Client: The target is an archaeal PaaI family thioesterase: MANDETNSATNASPSTSPFSQPPEFSGIAKAMKIEPHSWNQGKVSVQVLVTKEHTNKGGVVHGGLTTMLLDMALGGALVSTLKLEEWCATTALNVNFLDAGQVGDHLISSGRIVRRGRNVAHLAGEVVNQNGRVIASASGTWAIWNKRPSNLPLRKSE

The starting minibinder is: DVELLKFNLRFEPSSEELLERLKELFELPLVNINDPDLPEELRKKVLEEAEKVLKEKGYSKDDVLNISLAGYPSDEKGVDVNVYIRVRKKEEN

Predicted complex (target, then binder):
Amino acid sequence: MANDETNSATNASPSTSPFSQPPEFSGIAKAMKIEPHSWNQGKVSVQVLVTKEHTNKGGVVHGGLTTMLLDMALGGALVSTLKLEEWCATTALNVNFLDAGQVGDHLISSGRIVRRGRNVAHLAGEVVNQNGRVIASASGTWAIWNKRPSNLPLRKSE
Amino acid sequence: DVELLKFNLRFEPSSEELLERLKELFELPLVNINDPDLPEELRKKVLEEAEKVLKEKGYSKDDVLNISLAGYPSDEKGVDVNVYIRVRKKEEN
């Protein structure tokens, strides 16, 4: 398949991506207990209940958790539109940390496609809590390949 | 100490006009149970099921911090609704 994540996508109609359903989360996303929240072509969200394990030494949500939520939501928005043979990867992510998240918060991170070209997409999104307060926002870029690379790990610097 | 309980239900509003209002409301990531734009029929249905879920988990209404809804389009007649209950965990007596 075109992406690193294991995906149970089914065959899609002509206008529907085979990745328009949420994948099973694994790895660090599962370790952090991040789950899908909504999954639509071009607009997805993920969620987490904040626990003490998500906090920094000051007792508030670690910026790394917030960044991970945003990376997953923005990237997921793009992935949800991909054709079976297409591939993508994050190339830039800029995060504005606007408010502190707290233990017990229900955080939702949403991502949407701002613009997609042939080889690059620009995405944006935010993290909100259970009260609708925006605690972070982000924008970023993803690279897109039109072929499943059999030798993708091979790069000049490798 | 907070726990997040969740359950799902399907809701088919009584009119197409209500369905359109719900779809607009559910563009928000979460909708509070007390939102004035939430149809009363849906609020009642959610609260009835929430009471059962709370009882099954050993909680009461007094343990509830908030109830939030997320709606998803499912077909021309209704929406699928995820309901989230943030509860304060009880101390063992």

Where do they meet?

Consultant: Mostly on the target's strands, around His37, Gln47, Leu49, Gly104, His106, Ile108 and Val128, and at its loop residue Gln130. The binder presents three strands and a loop carrying Pro29 and Leu30. All structures and binding effects here are computed predictions, not measurements. Each mutant is compared with the template, the best design so far.

Client: Does P29N/A70V in the binder weaken or strengthen the association?

Consultant: It is predicted to weaken it greatly, leaving no reliable binding arrangement. Pro29 normally rests against the target's Ile108 and Val128 and makes a backbone hydrogen bond to its His37, which the binder's Ala70 only grazes. Polar, more flexible asparagine may suit that nonpolar patch poorly, though valine could share the blame.

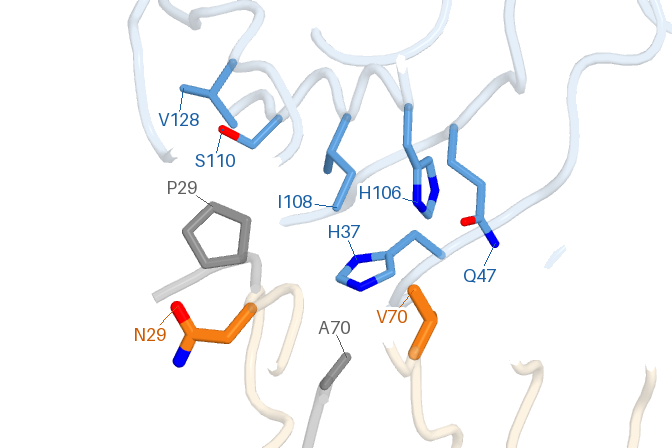
P29N/A70V near the target's His37, Ile108 and Val128, with old side chains gray, new ones orange and target residues blue. Throughout, dashed lines are the polar contacts of just the one model drawn; some don't hold up in repeat predictions, and the text doesn't count them.

Client: Should I expect L30S/Y72F to leave binding intact, or change it?

Consultant: Expect a change for the worse. Ser30 hydrogen-bonds to the backbone of the target's Gln130 but gives up leucine's packing against His106, Ile108 and Gln130, and Pro29 loses Ile108. On the second strand, Phe72 still lies against the target's His37 and Ser38, without tyrosine's hydroxyl to bond to the His37 backbone. Either loss could matter.

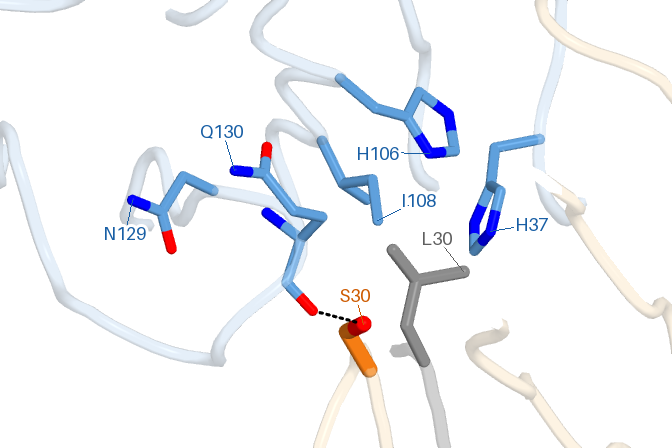
L30S beside the target's His106, Ile108 and Gln130.

Client: Is E3I/Y72E enhancing, neutral or detrimental for affinity?

Consultant: Enhancing, by prediction, so it becomes the template. Binder position 3 just brushes the target's Leu49 either way. Glu72 trades tyrosine's hydrogen bond and packing for light contact with the target's Ser38, Trp39 and Asn40. Those contacts don't explain the gain.

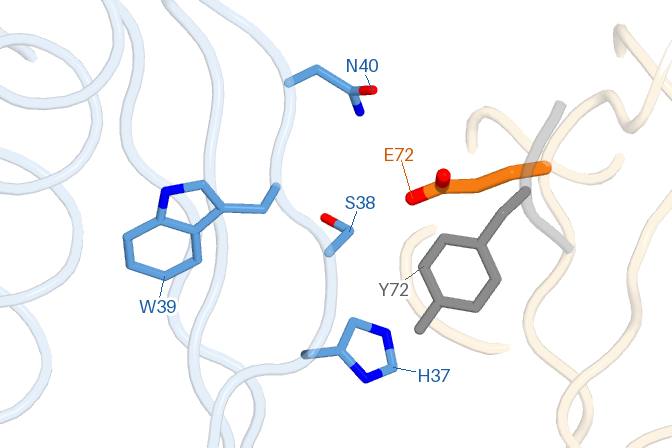
Y72E beside the target's His37, Ser38, Trp39 and Asn40.

Client: Does I3E/A70S favour binding or disfavour it?

Consultant: Neither, the prediction suggests, so the template stays. Ser70 hydrogen-bonds to the target's His37 and Glu72 to its Ser38, with no net benefit. Glu3 returns at no apparent cost, hinting that the earlier gain comes from Glu72.

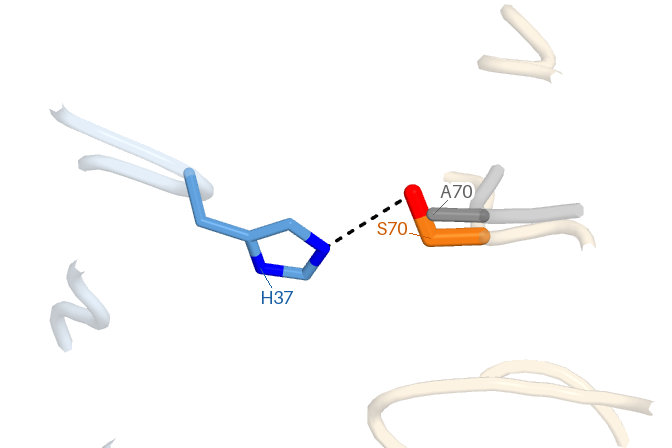
A70S beside the target's His37.

Client: Does L30S/E72L/Y84S weaken or strengthen the association?

Consultant: It weakens it sharply in the model, and the binder's placement becomes uncertain. In the template, Tyr84 on the third strand lies against the target's His37, Gln47 and His106 and hydrogen-bonds to Gln47. Serines at 30 and 84 probably leave too little bulk to cover this surface, though Leu72 may contribute.

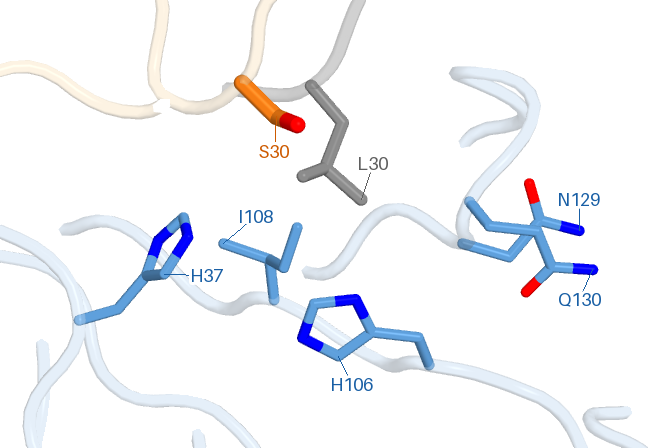
L30S near the target's His106, Ile108 and Gln130.

Client: Should I expect I3E/L28K/N66Q to leave binding intact?

Consultant: Expect it to improve, making this the new template. On the second strand, Asn66 simply leans on the target's Gln130. Gln66 keeps that contact and hydrogen-bonds to the Gln130 backbone and to Asn131, plausibly because its amide reaches one carbon further. Glu72 also bonds to the target's Ser38. Glu3 still skims Leu49 and position 28 makes no lasting contact, so Gln66 is the likeliest contributor, though it isn't tested alone.

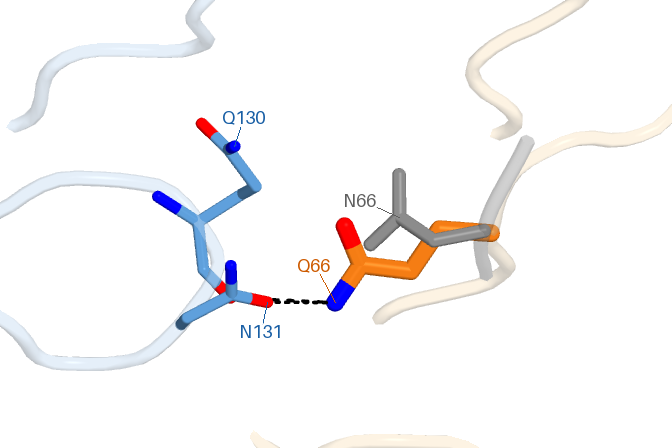
N66Q beside the target's Gln130 and Asn131.

Client: How would you classify L9F/E76D?

Consultant: Neutral for predicted affinity, and not carried forward. Neither strand position 9 nor loop position 76 of the binder engages the target steadily, before or after.

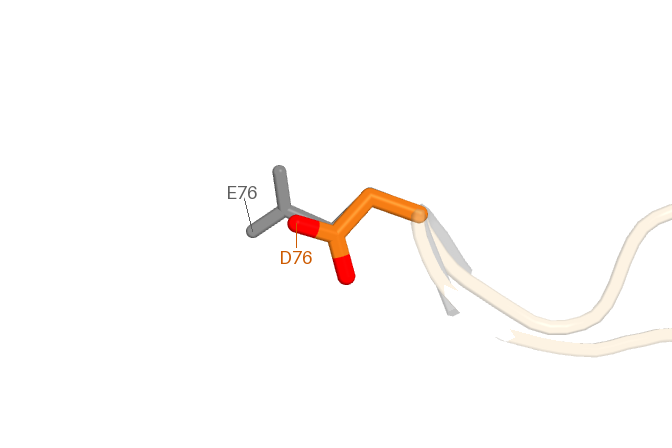
E76D, with no target residue close enough to draw.

Client: Does L30H/Y84Q/R86T favour binding?

Consultant: It strongly disfavours it in the prediction, with no dependable bound structure. Besides replacing Leu30 and Tyr84, it removes Arg86, which hydrogen-bonds to the backbone of the target's Gly104 and rests on its Gln130. Threonine is probably too short for that, but the three changes can't be separated.

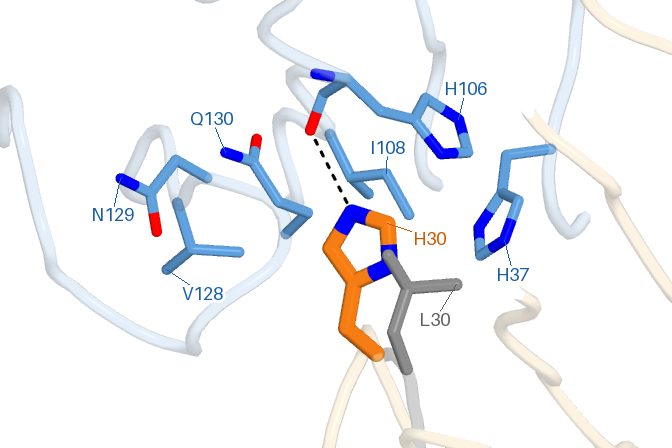
L30H near the target's His106, Ile108 and Gln130.

Client: Does Y84R/R86K weaken or strengthen the association?

Consultant: The model has it much weaker, with no clear docking position even though Leu30 remains. Arginine may be a poor substitute for an aromatic ring against the target's histidines, and lysine keeps Arg86's charge but lacks its broad hydrogen-bonding group.

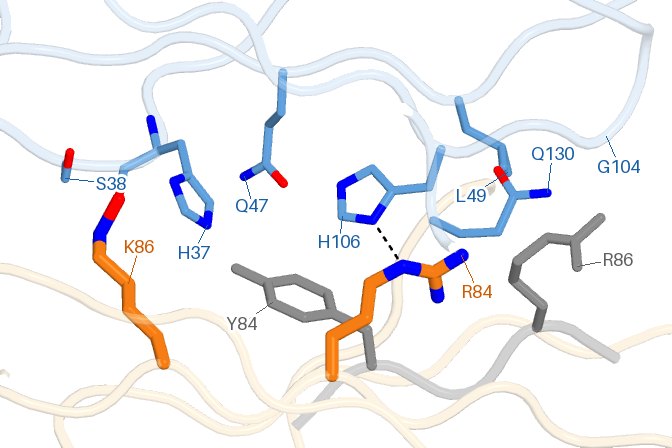
Y84R/R86K near the target's His37, Gln47, Gly104, His106 and Gln130.

Client: Should I expect L30P/N82M to change binding?

Consultant: Yes, expect it to be far worse. Pro30 touches the target's Gln130 and Gly132 but leaves His106 and Ile108, while Pro29 loses its His37 hydrogen bond and its hold on Ile108 and Val128. Consecutive prolines may reshape the loop. Met82 reaches the target's His37, where Asn82 has no stable contact, but that doesn't rescue the mutant.

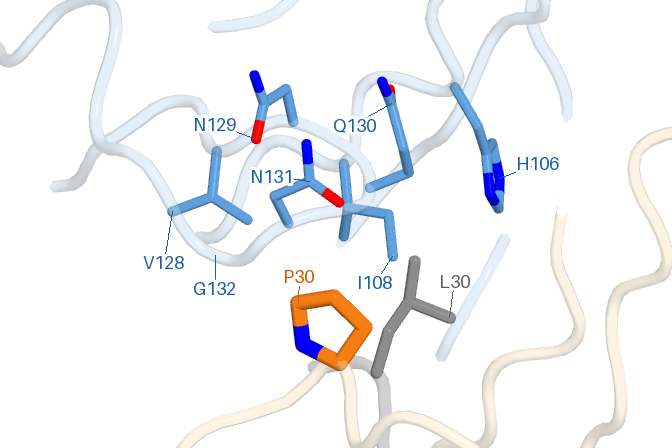
L30P near the target's His106, Ile108, Gln130 and Gly132.

Client: Is A70S/E76D enhancing, neutral or detrimental?

Consultant: It computes as neutral, so the template stands. This time Ser70 only grazes the target's His37, as alanine does, and Asp76 stays out of the interface.

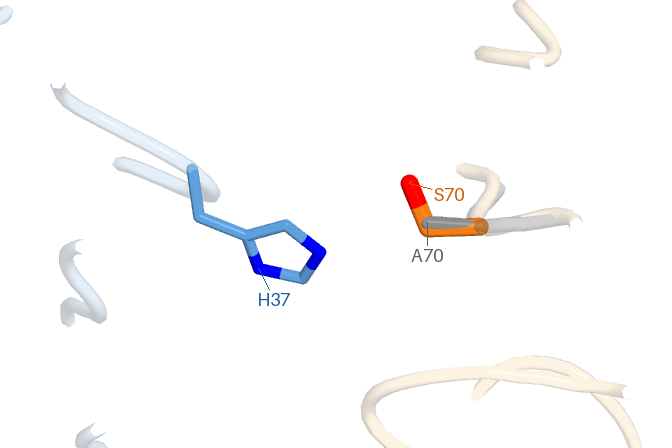
A70S next to the target's His37.

Client: Does E3K/L30M/Y84E favour binding or disfavour it?

Consultant: It is predicted to disfavour it heavily, and no trustworthy complex emerges. Position 3 is peripheral and methionine keeps position 30 nonpolar, so I most suspect trading Tyr84's ring for a charged group, though nothing isolates that.

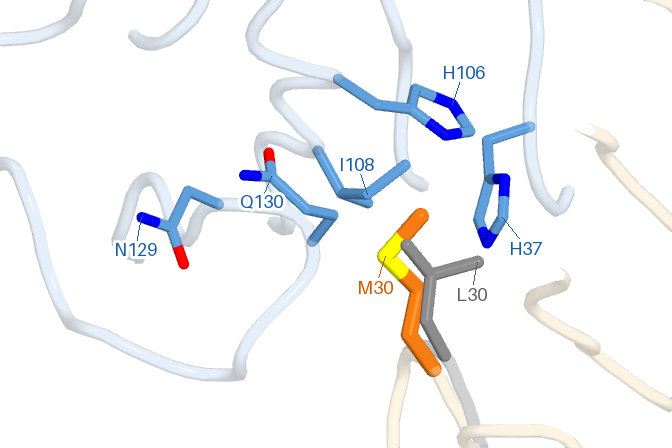
L30M near the target's His106, Ile108 and Gln130, with the mutant laid onto the template's pose.

Client: Does E72F/Y84K/R86Q weaken or strengthen the association?

Consultant: It weakens the modelled association severely, leaving the binder without a settled position. Phenylalanine can't make Glu72's hydrogen bond to the target's Ser38, lysine lacks Tyr84's flat face, and glutamine is shorter than Arg86. Any of these could contribute.

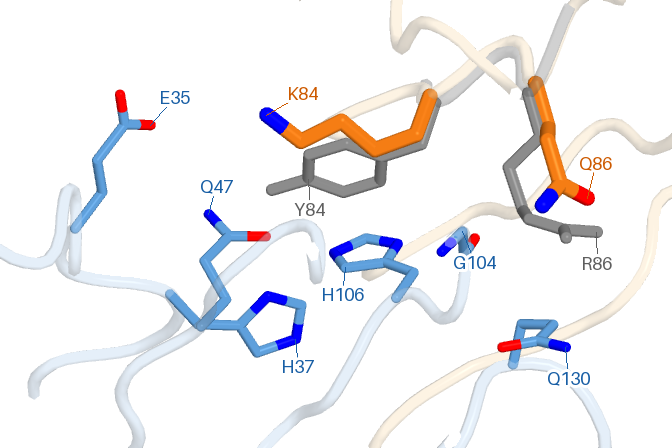
Y84K/R86Q near the target's His37, Gln47, Gly104 and His106, with the mutant laid onto the template's pose.

Client: Should I expect E3R/P29K/E72L to leave binding intact?

Consultant: No, expect a large decline. Lys29 only skims the target's His37, Ile108 and Ser110, without proline's packing or backbone hydrogen bond. Leu72 loses the bond to the target's Ser38, and Arg3 brushes Leu49 as before. Both mutants lacking Pro29 fare badly, suggesting its compact ring matters, although each carries other changes.

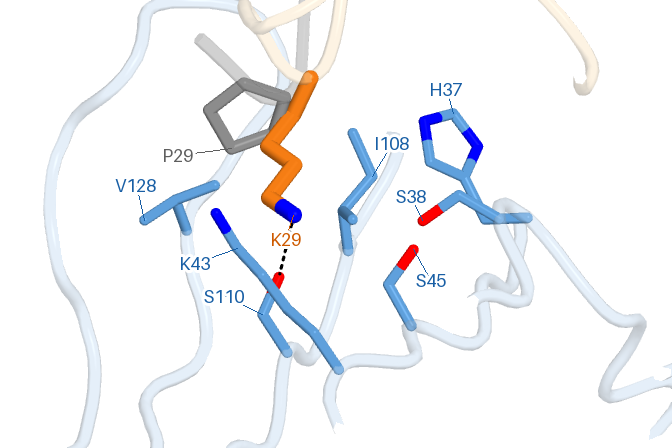
P29K near the target's His37, Ile108 and Ser110.

Client: How would you classify L19Y/A70S?

Consultant: Neutral in the prediction, and not adopted. Position 19, in the binder's first helix, has no regular contact with the target as either residue, and Ser70 again sits at the fringe of the target's His37.

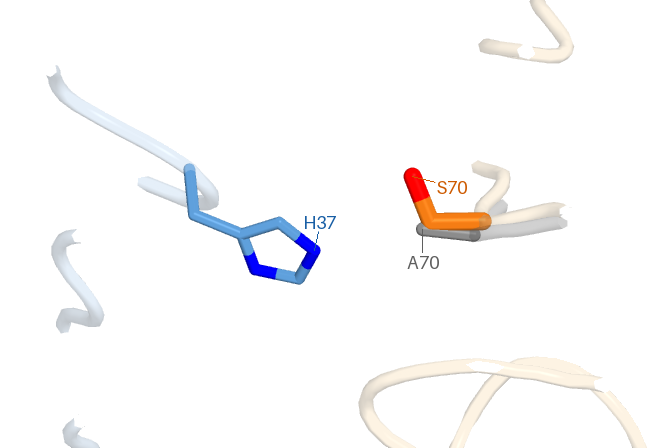
A70S alongside the target's His37.

Client: Does L69A/A70S favour binding or disfavour it?

Consultant: Neither, as modelled, so the template is unchanged. Position 69 on the binder's second strand doesn't engage the target as leucine or alanine, and Ser70's contact with His37 stays faint.

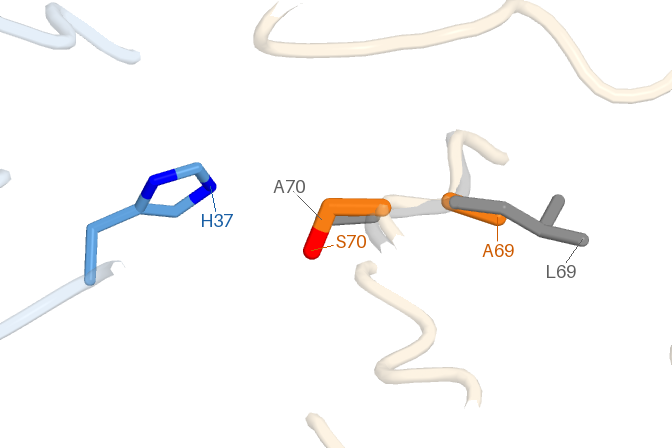
L69A/A70S near the target's His37.

Client: Does V2T/E72Q weaken or strengthen the association?

Consultant: It is predicted to weaken it. Thr2 sits against the target's Gly104 just as valine does, while Gln72 loses the Ser38 hydrogen bond and finds no lasting replacement. Glutamate's charged carboxylate may be the better acceptor there, though the more polar Thr2 could also cost something.

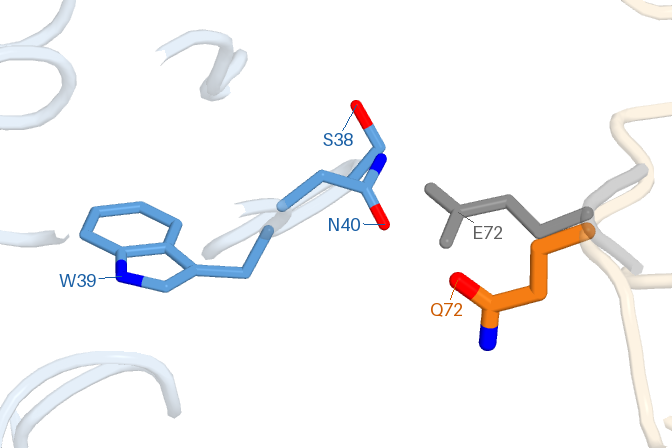
E72Q near the target's Ser38, Trp39 and Asn40.

Client: Which design is best overall?

Consultant: The one carrying L28K/N66Q/Y72E, with position 3 back at glutamate. It is predicted to bind far better than the start, with a confidently modelled interface: DVELLKFNLRFEPSSEELLERLKELFEKPLVNINDPDLPEELRKKVLEEAEKVLKEKGYSKDDVLQISLAGEPSDEKGVDVNVYIRVRKKEEN

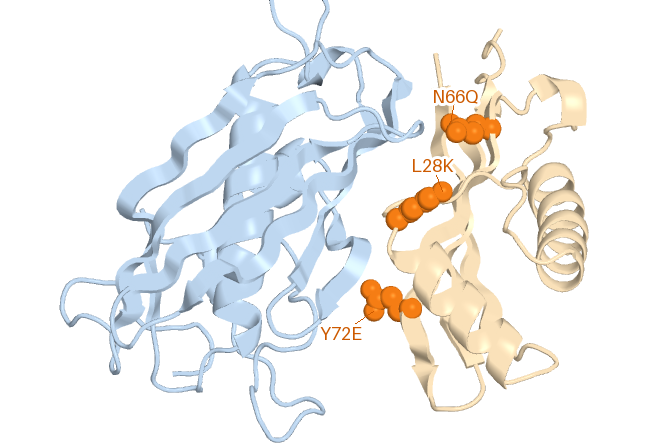
The final complex, with the target pale blue, the binder pale orange and side chains that differ from the start as orange spheres.

Client: So what does this target want from a binder?

Consultant: The predictions favour nonpolar and aromatic packing bordered by hydrogen bonds. That means compact Pro29 and bulky Leu30 over the target's His106, Ile108 and Val128, and aromatic Tyr84 across His37, Gln47 and His106. Binder Val2 and Leu4 add packing at the target's Gly104, Leu49 and His106. Around these, they favour long polar side chains: Arg86 to the target's Gly104 backbone, Gln66 to Gln130 and Asn131, and Glu72 to Ser38.

They argue against replacing Pro29, Leu30, Tyr84 or Arg86, or removing the carboxylate at 72, although that evidence all comes from combined changes. The changes tried at 9, 19, 69 and 76, and serine at 70, make little predicted difference. Above all, avoid trading the central packing for a new contact at the edge.